# A nanobody against a YcfA family protein

The surface this nanobody covers on its target, a YcfA family protein from Halobacteria, combines helices, loops and a little strand, with hydrophobic side chains set among charged ones.

Target sequence: MAKGTFSGKEIVKVMVNSGIYEWDRTNGDHAILRWEPPADHDSDARTVPVPLHDEVNMGTLRSIAEQAGAKDFDEFCAWIKRNR

Starting nanobody: QVQLVESGGGLVQAGGSLRLSCAASGRTSRDYAMGWFRQAPGKEREIVGAIVYFLDITYYADSVRGRVTISRDYAQNTVYLQMNSLKPEDTAVYYCAAARRWSILYRGNPDDIDYWGQGTQVTVSS

Structure prediction before any mutation:
Amino acid sequence: MAKGTFSGKEIVKVMVNSGIYEWDRTNGDHAILRWEPPADHDSDARTVPVPLHDEVNMGTLRSIAEQAGAKDFDEFCAWIKRNR
Amino acid sequence: QVQLVESGGGLVQAGGSLRLSCAASGRTSRDYAMGWFRQAPGKEREIVGAIVYFLDITYYADSVRGRVTISRDYAQNTVYLQMNSLKPEDTAVYYCAAARRWSILYRGNPDDIDYWGQGTQVTVSS
Repeated sequence: MAKGTFSGKEIVKVMVNSGIYEWDRTNGDHAILRWEPPADHDSDARTVPVPLHDEVNMGTLRSIAEQAGAKDFDEFCAWIKRNR
Repeated sequence: QVQLVESGGGLVQAGGSLRLSCAASGRTSRDYAMGWFRQAPGKEREIVGAIVYFLDITYYADSVRGRVTISRDYAQNTVYLQMNSLKPEDTAVYYCAAARRWSILYRGNPDDIDYWGQGTQVTVSS
């Protein structure tokens, strides 16, 4: 992965600024992000916990991307990098 | 800037199917949420559906739900609208749209859309 590392704050910033996810609460050292689908939508709401570490390890980053619904991990990372 | 080019419109019999394509280009095009809108004669543009280009998040308007599917081809930077079981009421010009914020698309506020394509005509005969 030639994407560099991201902090949890960078990940939260990008996801919230996209208008897709909202910051719901902080639970310990995690930000809890939530996507609420529009009314009458047939998809379930999503909750994505993001640890607020200065460097989020690769395994955790893959988990965040999967929970956020990313279809391509490299493109998720590129999205974070472009918008941090 | 983002450029959007629609294709795939045409004349089809009721009950038929069409697939519309929207080719996106531009340096930041993959950062945008993408949507399809339509405008029948004498009516305002209305949302058909939307997709976040790099996430598995889609929205469909109630009037088309179950009959349309939005998908993407990441390598070709193209978004598709597959329309099935077409009705004469689906006759409209279909527009591809891009917005920086997802919520702009599914809330149906066309004035806040960042980029529009030129449109492609779909005509469904009875």

Structures and outcomes here both come from prediction, and no affinity has been measured. Numbering runs sequentially along each chain rather than following an antibody scheme.

At the start, the binder's CDR2 loop lies across target I20, W35, W79 and the stretch from A68 to K71. CDR1 reaches target R82, while CDR3 meets target N17 and I20. Every change is made in the binder, and each candidate is compared with its parent, the best design so far.

## The helical face around target W79 and R82

Q: What happens with D31S, F54N and Y106G, one change in each CDR?

A: The candidate scores below the parent. D31 forms a salt bridge with target R82, F54 rests against target W79, and Y106 grazes target P38. Losing a charge and two rings may be costly, but the candidate cannot be placed reliably, so its own contacts are unknown.

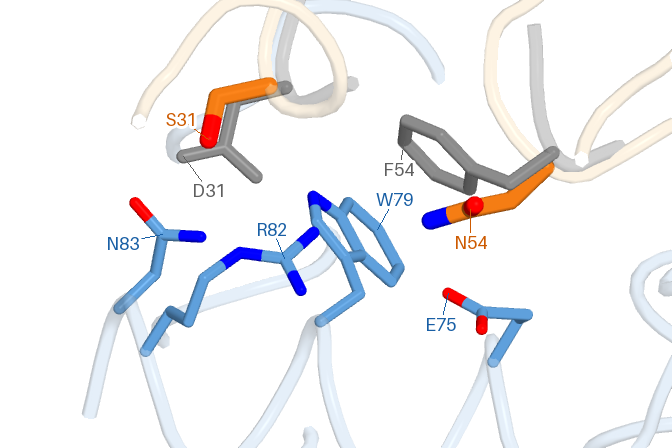
F54N and D31S are overlaid on the parent's pose near target W79 and R82, with old side chains gray, new ones orange and target residues blue. The close-ups each come from a single predicted structure, whose polar contacts are dashed; a bond that most other predictions lack is treated as absent in the text.

Q: How do R30I and D31N in CDR1 fare with Y59L in CDR2?

A: They underperform in silico. Neutral asparagine cannot reproduce D31's salt bridge to target R82, and leucine lacks the ring that Y59 sets against target P38. R30 has little contact to lose. With the new pose uncertain, these remain possible explanations.

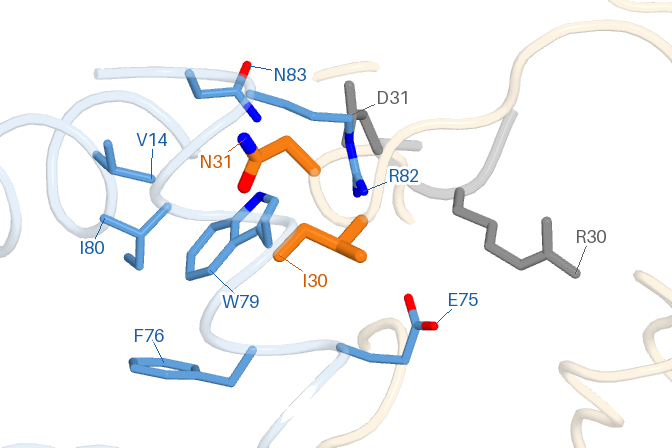
D31N and R30I are overlaid on the parent's pose beside target E75, W79 and R82.

Q: What comes of two aromatic swaps, F54Y in CDR2 and W102Y in CDR3?

A: This candidate scores far above the parent and replaces it. Y54 keeps the contact with target W79. Y102 still lies against target I20, and adds a backbone-to-backbone hydrogen bond with target S18 and a hydrogen bond to target H41. Binder L55 gains contacts with target R46 and W79 while losing target A70. Tyrosine plausibly suits both sites by pairing a ring with a polar group, though neither change is tested alone.

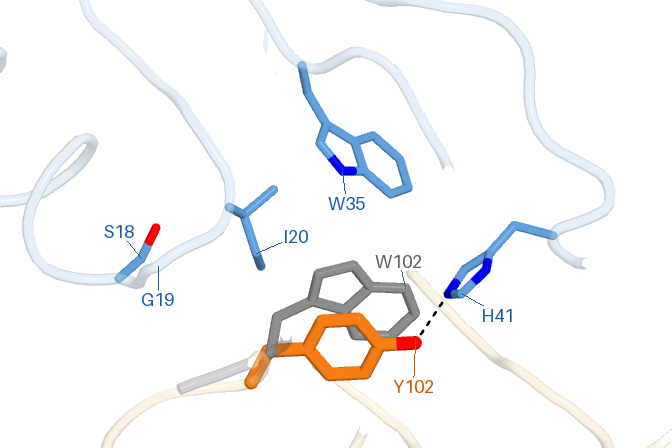
W102Y is shown with target S18, I20 and H41.

Q: What about D31L in CDR1 with Y53W and Y54I in CDR2?

A: The result falls far below the parent. There, D31 pairs with target R82, Y53 leans on target K71 and Y54 on target W79. No dependable pose emerges for the candidate, so the lost acid, the bulkier 53 and the missing ring at 54 are all suspects.

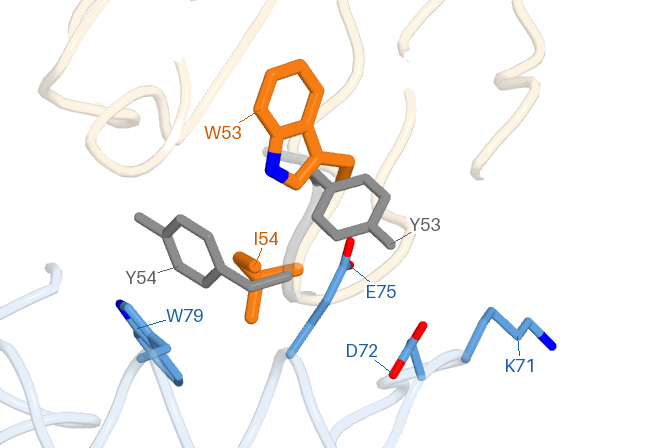
Y54I and Y53W appear beside target K71, E75 and W79.

Q: How does the design respond to A33S in CDR1, Y53P in CDR2 and R100K in CDR3?

A: It outperforms the parent in silico, and all three changes carry forward. Position 33 makes no lasting contact before or after, and K100, like the arginine, only brushes target S18. P53 gives up the tyrosine's contact with target K71, but neighboring Y54 gains a backbone hydrogen bond to that residue and a contact with target E75. Binder D31 also reaches target W79, although L55 loses its bond to target R46. Proline may favor a useful loop shape, but its effect is not isolated.

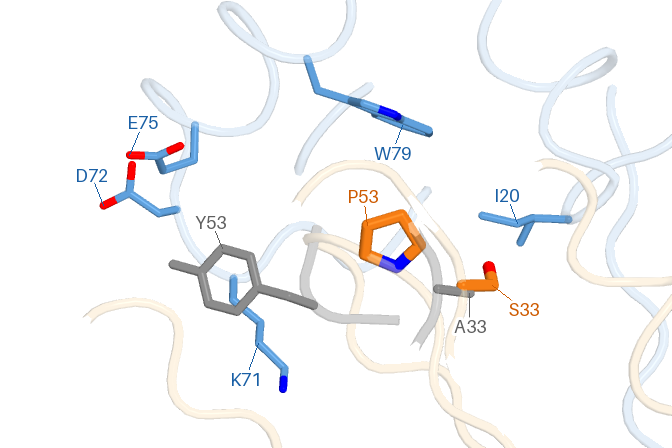
Y53P and A33S are drawn with target I20, K71 and W79.

## CDR2 and the patch around target I20

Q: What follows from R30L in CDR1 with L55V and D56E in CDR2?

A: The candidate scores far below the parent. R30 only skims target E75, but L55 nestles among target I20, A68, G69, A70 and F76, and D56 forms a salt bridge with target R46. The new pose is unresolved. A shorter hydrophobe and a longer acid may fit poorly despite their similar chemistry.

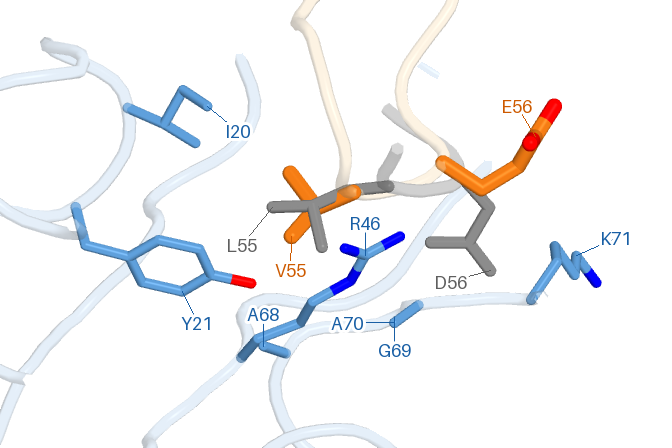
L55V and D56E are shown near target I20, R46 and A68 through K71.

Q: What if Y54I and L55I put adjacent isoleucines in CDR2?

A: They underperform heavily in silico. I54 touches target E75, F76 and W79 but lacks the tyrosine's hydrogen bonds to target K71 and R82. I55 contacts target A68 and W79, losing target I20, G69, A70 and F76. Hydrophobicity alone seems insufficient here, perhaps because branching next to the backbone alters the fit.

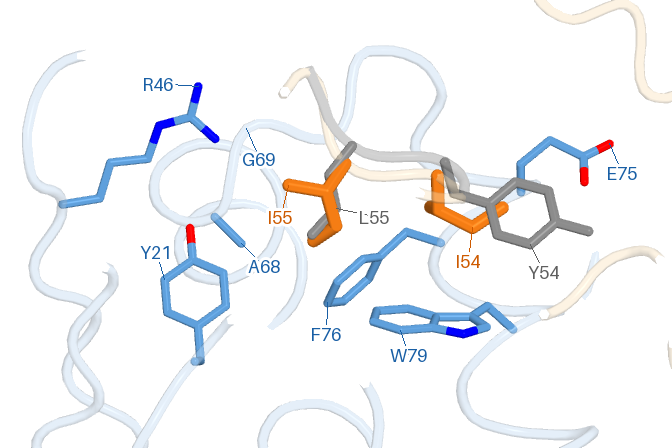
L55I and Y54I appear with target A68, E75, F76 and W79.

Q: How do the polar CDR2 changes V52S and Y54N compare?

A: They score well below the parent, by a large margin. S52 retains the contact with target I20. N54 still meets target W79, but the contact with target E75 and the hydrogen bonds to target K71 and R82 disappear, suggesting that a small amide cannot span this site.

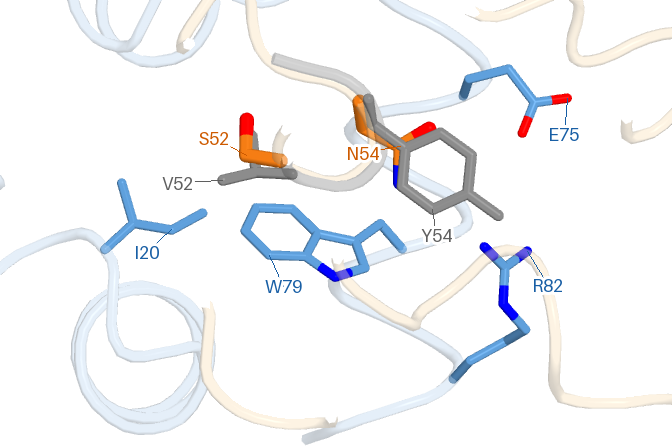
Y54N and V52S are drawn beside target I20, W79 and R82.

## The strands and the rim

Q: What do T58I in CDR2 and S103R in CDR3 do?

A: The candidate scores about level with the parent, which stays. Position 58 loses a faint contact with target H41. Where serine just grazes target G19, R103 forms a salt bridge with target E22 and hydrogen bonds to the backbone of target G19 and I20. Binder R30 also nears the like charge of target R82. The contacts do not settle why the added bonds bring no gain.

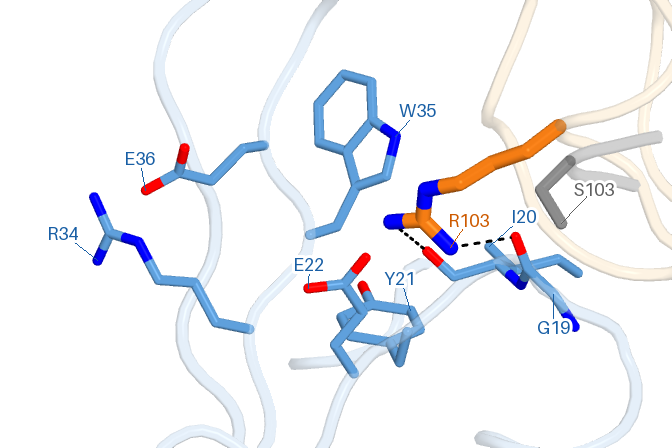
S103R is shown with target G19, I20 and E22.

Q: Where do I57R and T58S leave CDR2?

A: The design drops far below the parent. R57 keeps the isoleucine's contact with target W35 but brings a positive charge close to target R46, a plausible source of repulsion. S58 loses the light touch on target H41, and binder R30 again approaches target R82.

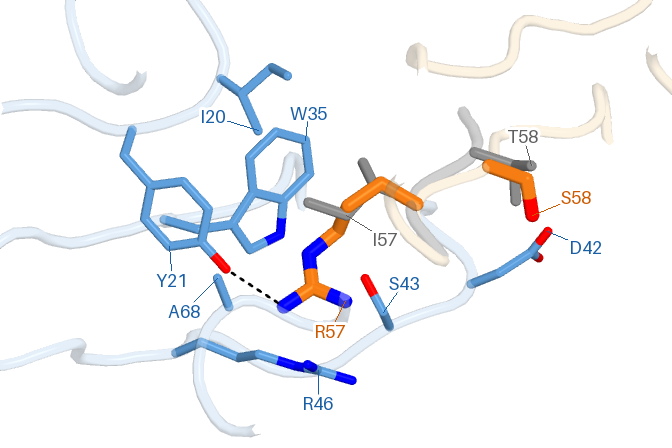
I57R and T58S appear near target W35 and R46.

Q: What is the effect of S29F in CDR1 with S103T in CDR3?

A: The pair scores above the parent and is carried forward. Neither residue at 29 holds a contact, and T103 brushes target G19 as serine does. Elsewhere, binder I57 gains target Y21, and binder R30 settles against target R82 despite their like charges. The benefit may be indirect, since the changed residues' own contacts do not explain it.

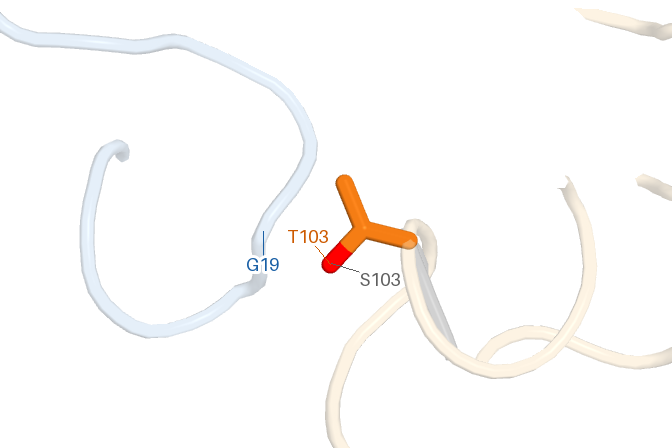
S103T is drawn beside target G19.

## Across the three binder loops

Q: How do R30E, V52I and Y102R, one in each CDR, perform?

A: They underperform by a wide margin in silico. In the parent, R30 adjoins target R82, V52 touches target I20, and Y102 covers target G19 and I20. An acid near target R82 looks attractive, but crowding at 52 or losing the ring at 102 could outweigh it. The modelled pose is too uncertain to say.

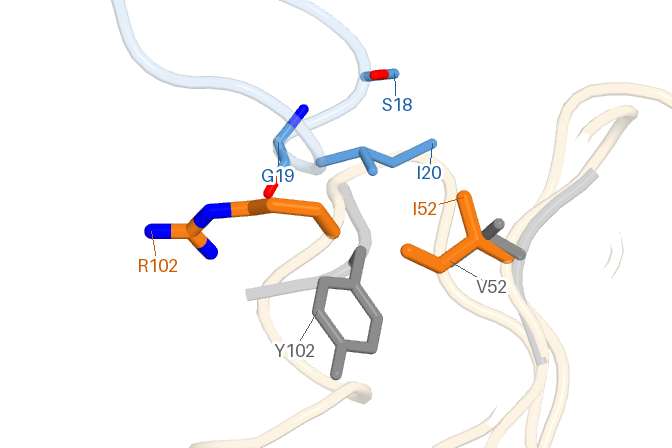
Y102R and V52I are overlaid on the parent's pose near target S18, G19 and I20.

Q: What about R30N in CDR1, L55F in CDR2 and R107K in CDR3?

A: This set scores far below the parent. N30 leaves target R82, and K107 loses the arginine's salt bridge with target E22. F55 keeps most of the leucine's neighbors but not target Y21, while binder D56 and I57 lose contact with target K71 and Y21, respectively. Both the missing bridge and a loop nudged by the larger ring could contribute.

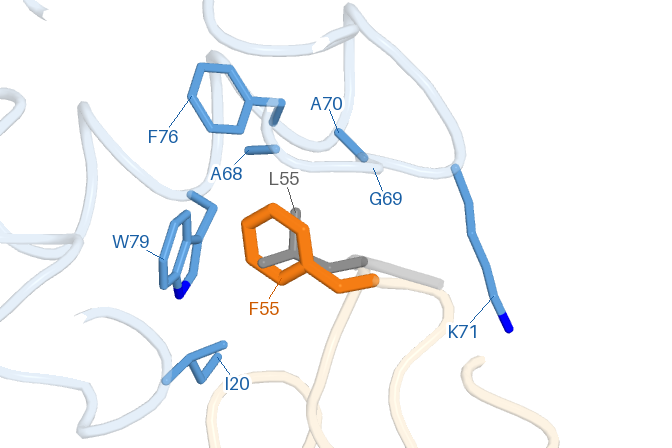
L55F is shown among target I20, A68, F76 and W79.

Q: What results from D31S in CDR1, D56V in CDR2 and K100Y in CDR3?

A: The candidate lands far below the parent. K100 is peripheral, but D31 pairs with target R82 and hydrogen-bonds to target N83, while D56 pairs with target R46. Removing both acids is a likely cause, though there is no trustworthy pose to confirm it.

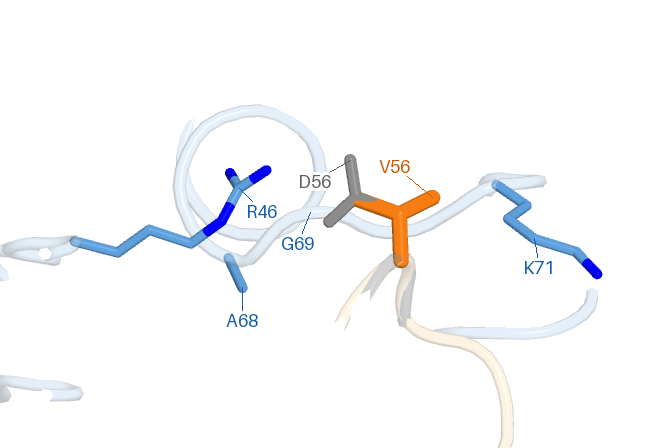
D56V appears with target R46, G69 and K71.

Q: How does R30K in CDR1 fare alongside I57V and Y59L in CDR2?

A: Together they underperform sharply in silico. The parent sets R30 against target R82, I57 against target Y21 and W35, and Y59 against target P38. Each replacement is smaller and may loosen the fit, but the candidate's placement is uncertain.

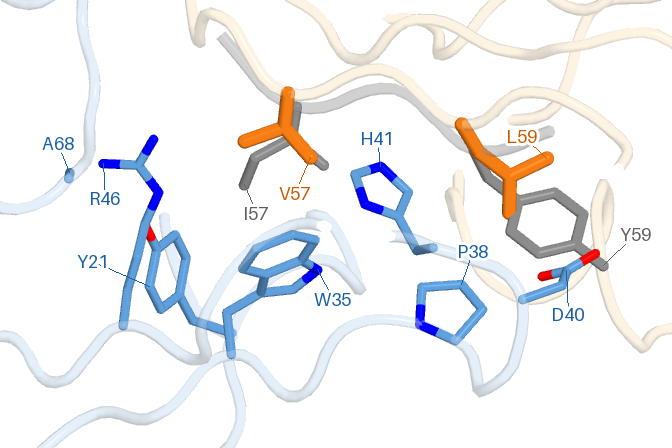
I57V and Y59L are drawn with target Y21, W35 and P38.

Q: What happens with L55D in CDR2 and Y102M in CDR3?

A: The design scores far below the parent. L55 occupies a hydrophobic site including target I20, Y21, F76 and W79, where burying a charge should be costly. Methionine also removes the ring over target G19 and I20. Both are inferences, as the new complex cannot be modelled reliably.

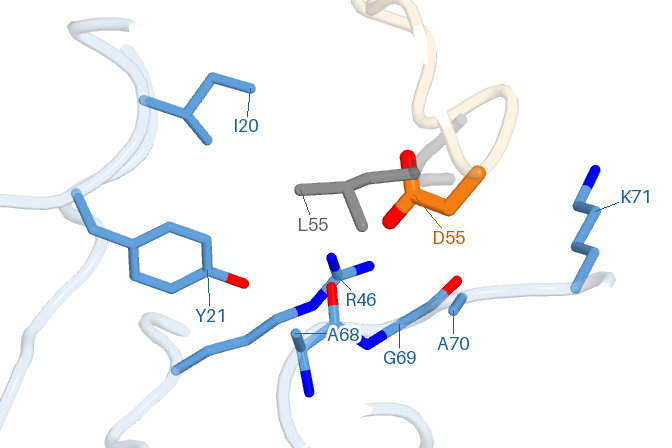
L55D is shown near target I20, Y21 and A68.

Q: What comes of Y54S in CDR2 with R101K in CDR3?

A: The pair greatly underperforms in silico. S54 keeps the backbone bond to target K71 and the contact with target W79, but no longer reaches target E75 or R82. K101 touches target S18 without the arginine's hydrogen bonds to the backbone of target V16 and N17. Either loss could matter.

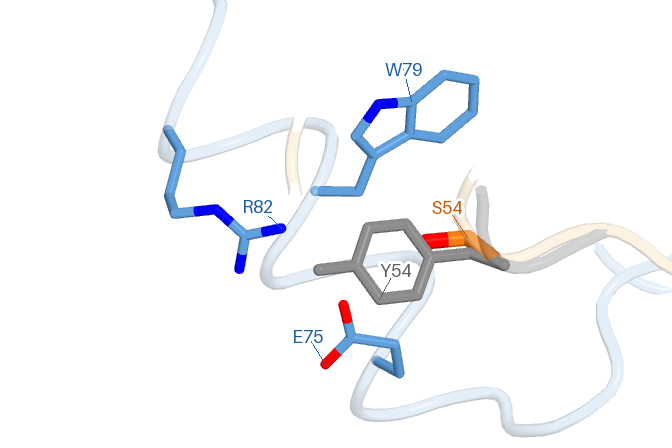
Y54S appears beside target E75, W79 and R82.

Q: How do R30Y in CDR1 and D56P in CDR2 compare?

A: They score far below the parent. R30 lies against target R82, while D56 has a salt bridge to target R46 and a backbone hydrogen bond with target G69. Proline has neither a charge nor a backbone NH, which may explain the drop, although no clear pose is predicted.

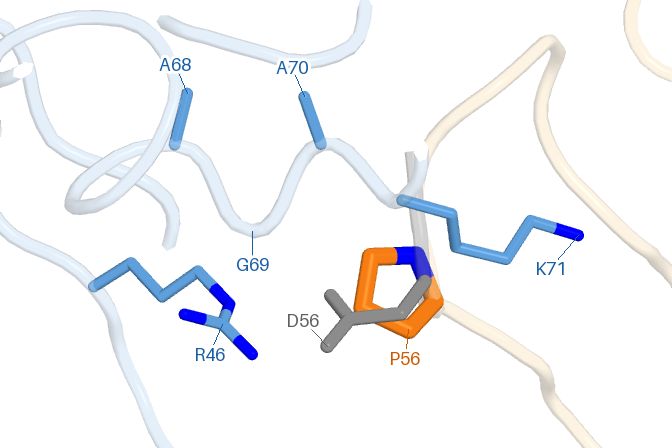
D56P is drawn with target R46, G69 and K71.

## The whole interface

The best design is the one produced by S29F and S103T, which also carries F54Y, W102Y, A33S, Y53P and R100K. It scores far above the starting nanobody, and its interface is predicted with confidence.

Final sequence: QVQLVESGGGLVQAGGSLRLSCAASGRTFRDYSMGWFRQAPGKEREIVGAIVPYLDITYYADSVRGRVTISRDYAQNTVYLQMNSLKPEDTAVYYCAAAKRYTILYRGNPDDIDYWGQGTQVTVSS

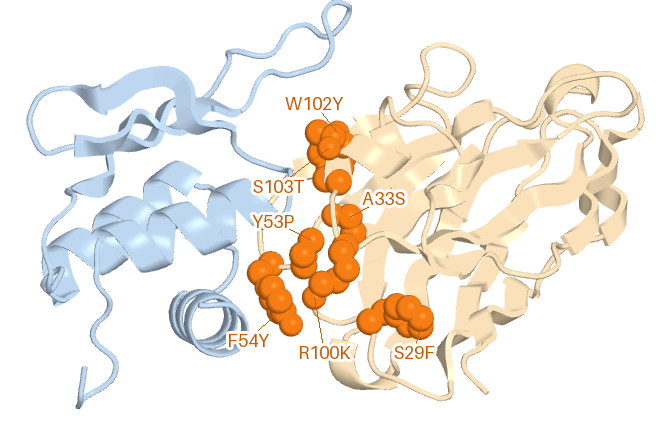
The final complex shows the target in pale blue and the binder in pale orange, with side chains that differ from the start as orange spheres.

Every candidate combines changes, so preferences at single positions are inferred. The predictions favor an interface centered on CDR2. Tyrosine at 54 lies against target E75 and W79 and hydrogen-bonds to target K71 and R82. Leucine at 55 fills the hydrophobic site around target I20, A68 and F76. Aspartate at 56 pairs with target R46, and isoleucine at 57 covers target Y21 and W35.

Around that center, the predictions favor aspartate at 31 facing target R82, tyrosine at 102 over target G19 and I20, and arginines at 101 and 107, the first bonding to the backbone of target V16 and N17 and the second pairing with target E22. Proline at 53, phenylalanine at 29 and threonine at 103 accompany gains while making little or no contact.

The predictions disfavor candidates that remove the acids at 31 or 56, drop the rings at 54 or 102, alter the shape or charge of 55, or put a positive charge at 57 beside target R46. Even conservative swaps in this core come with large predicted losses, and extra bonds at the rim do not guarantee a gain.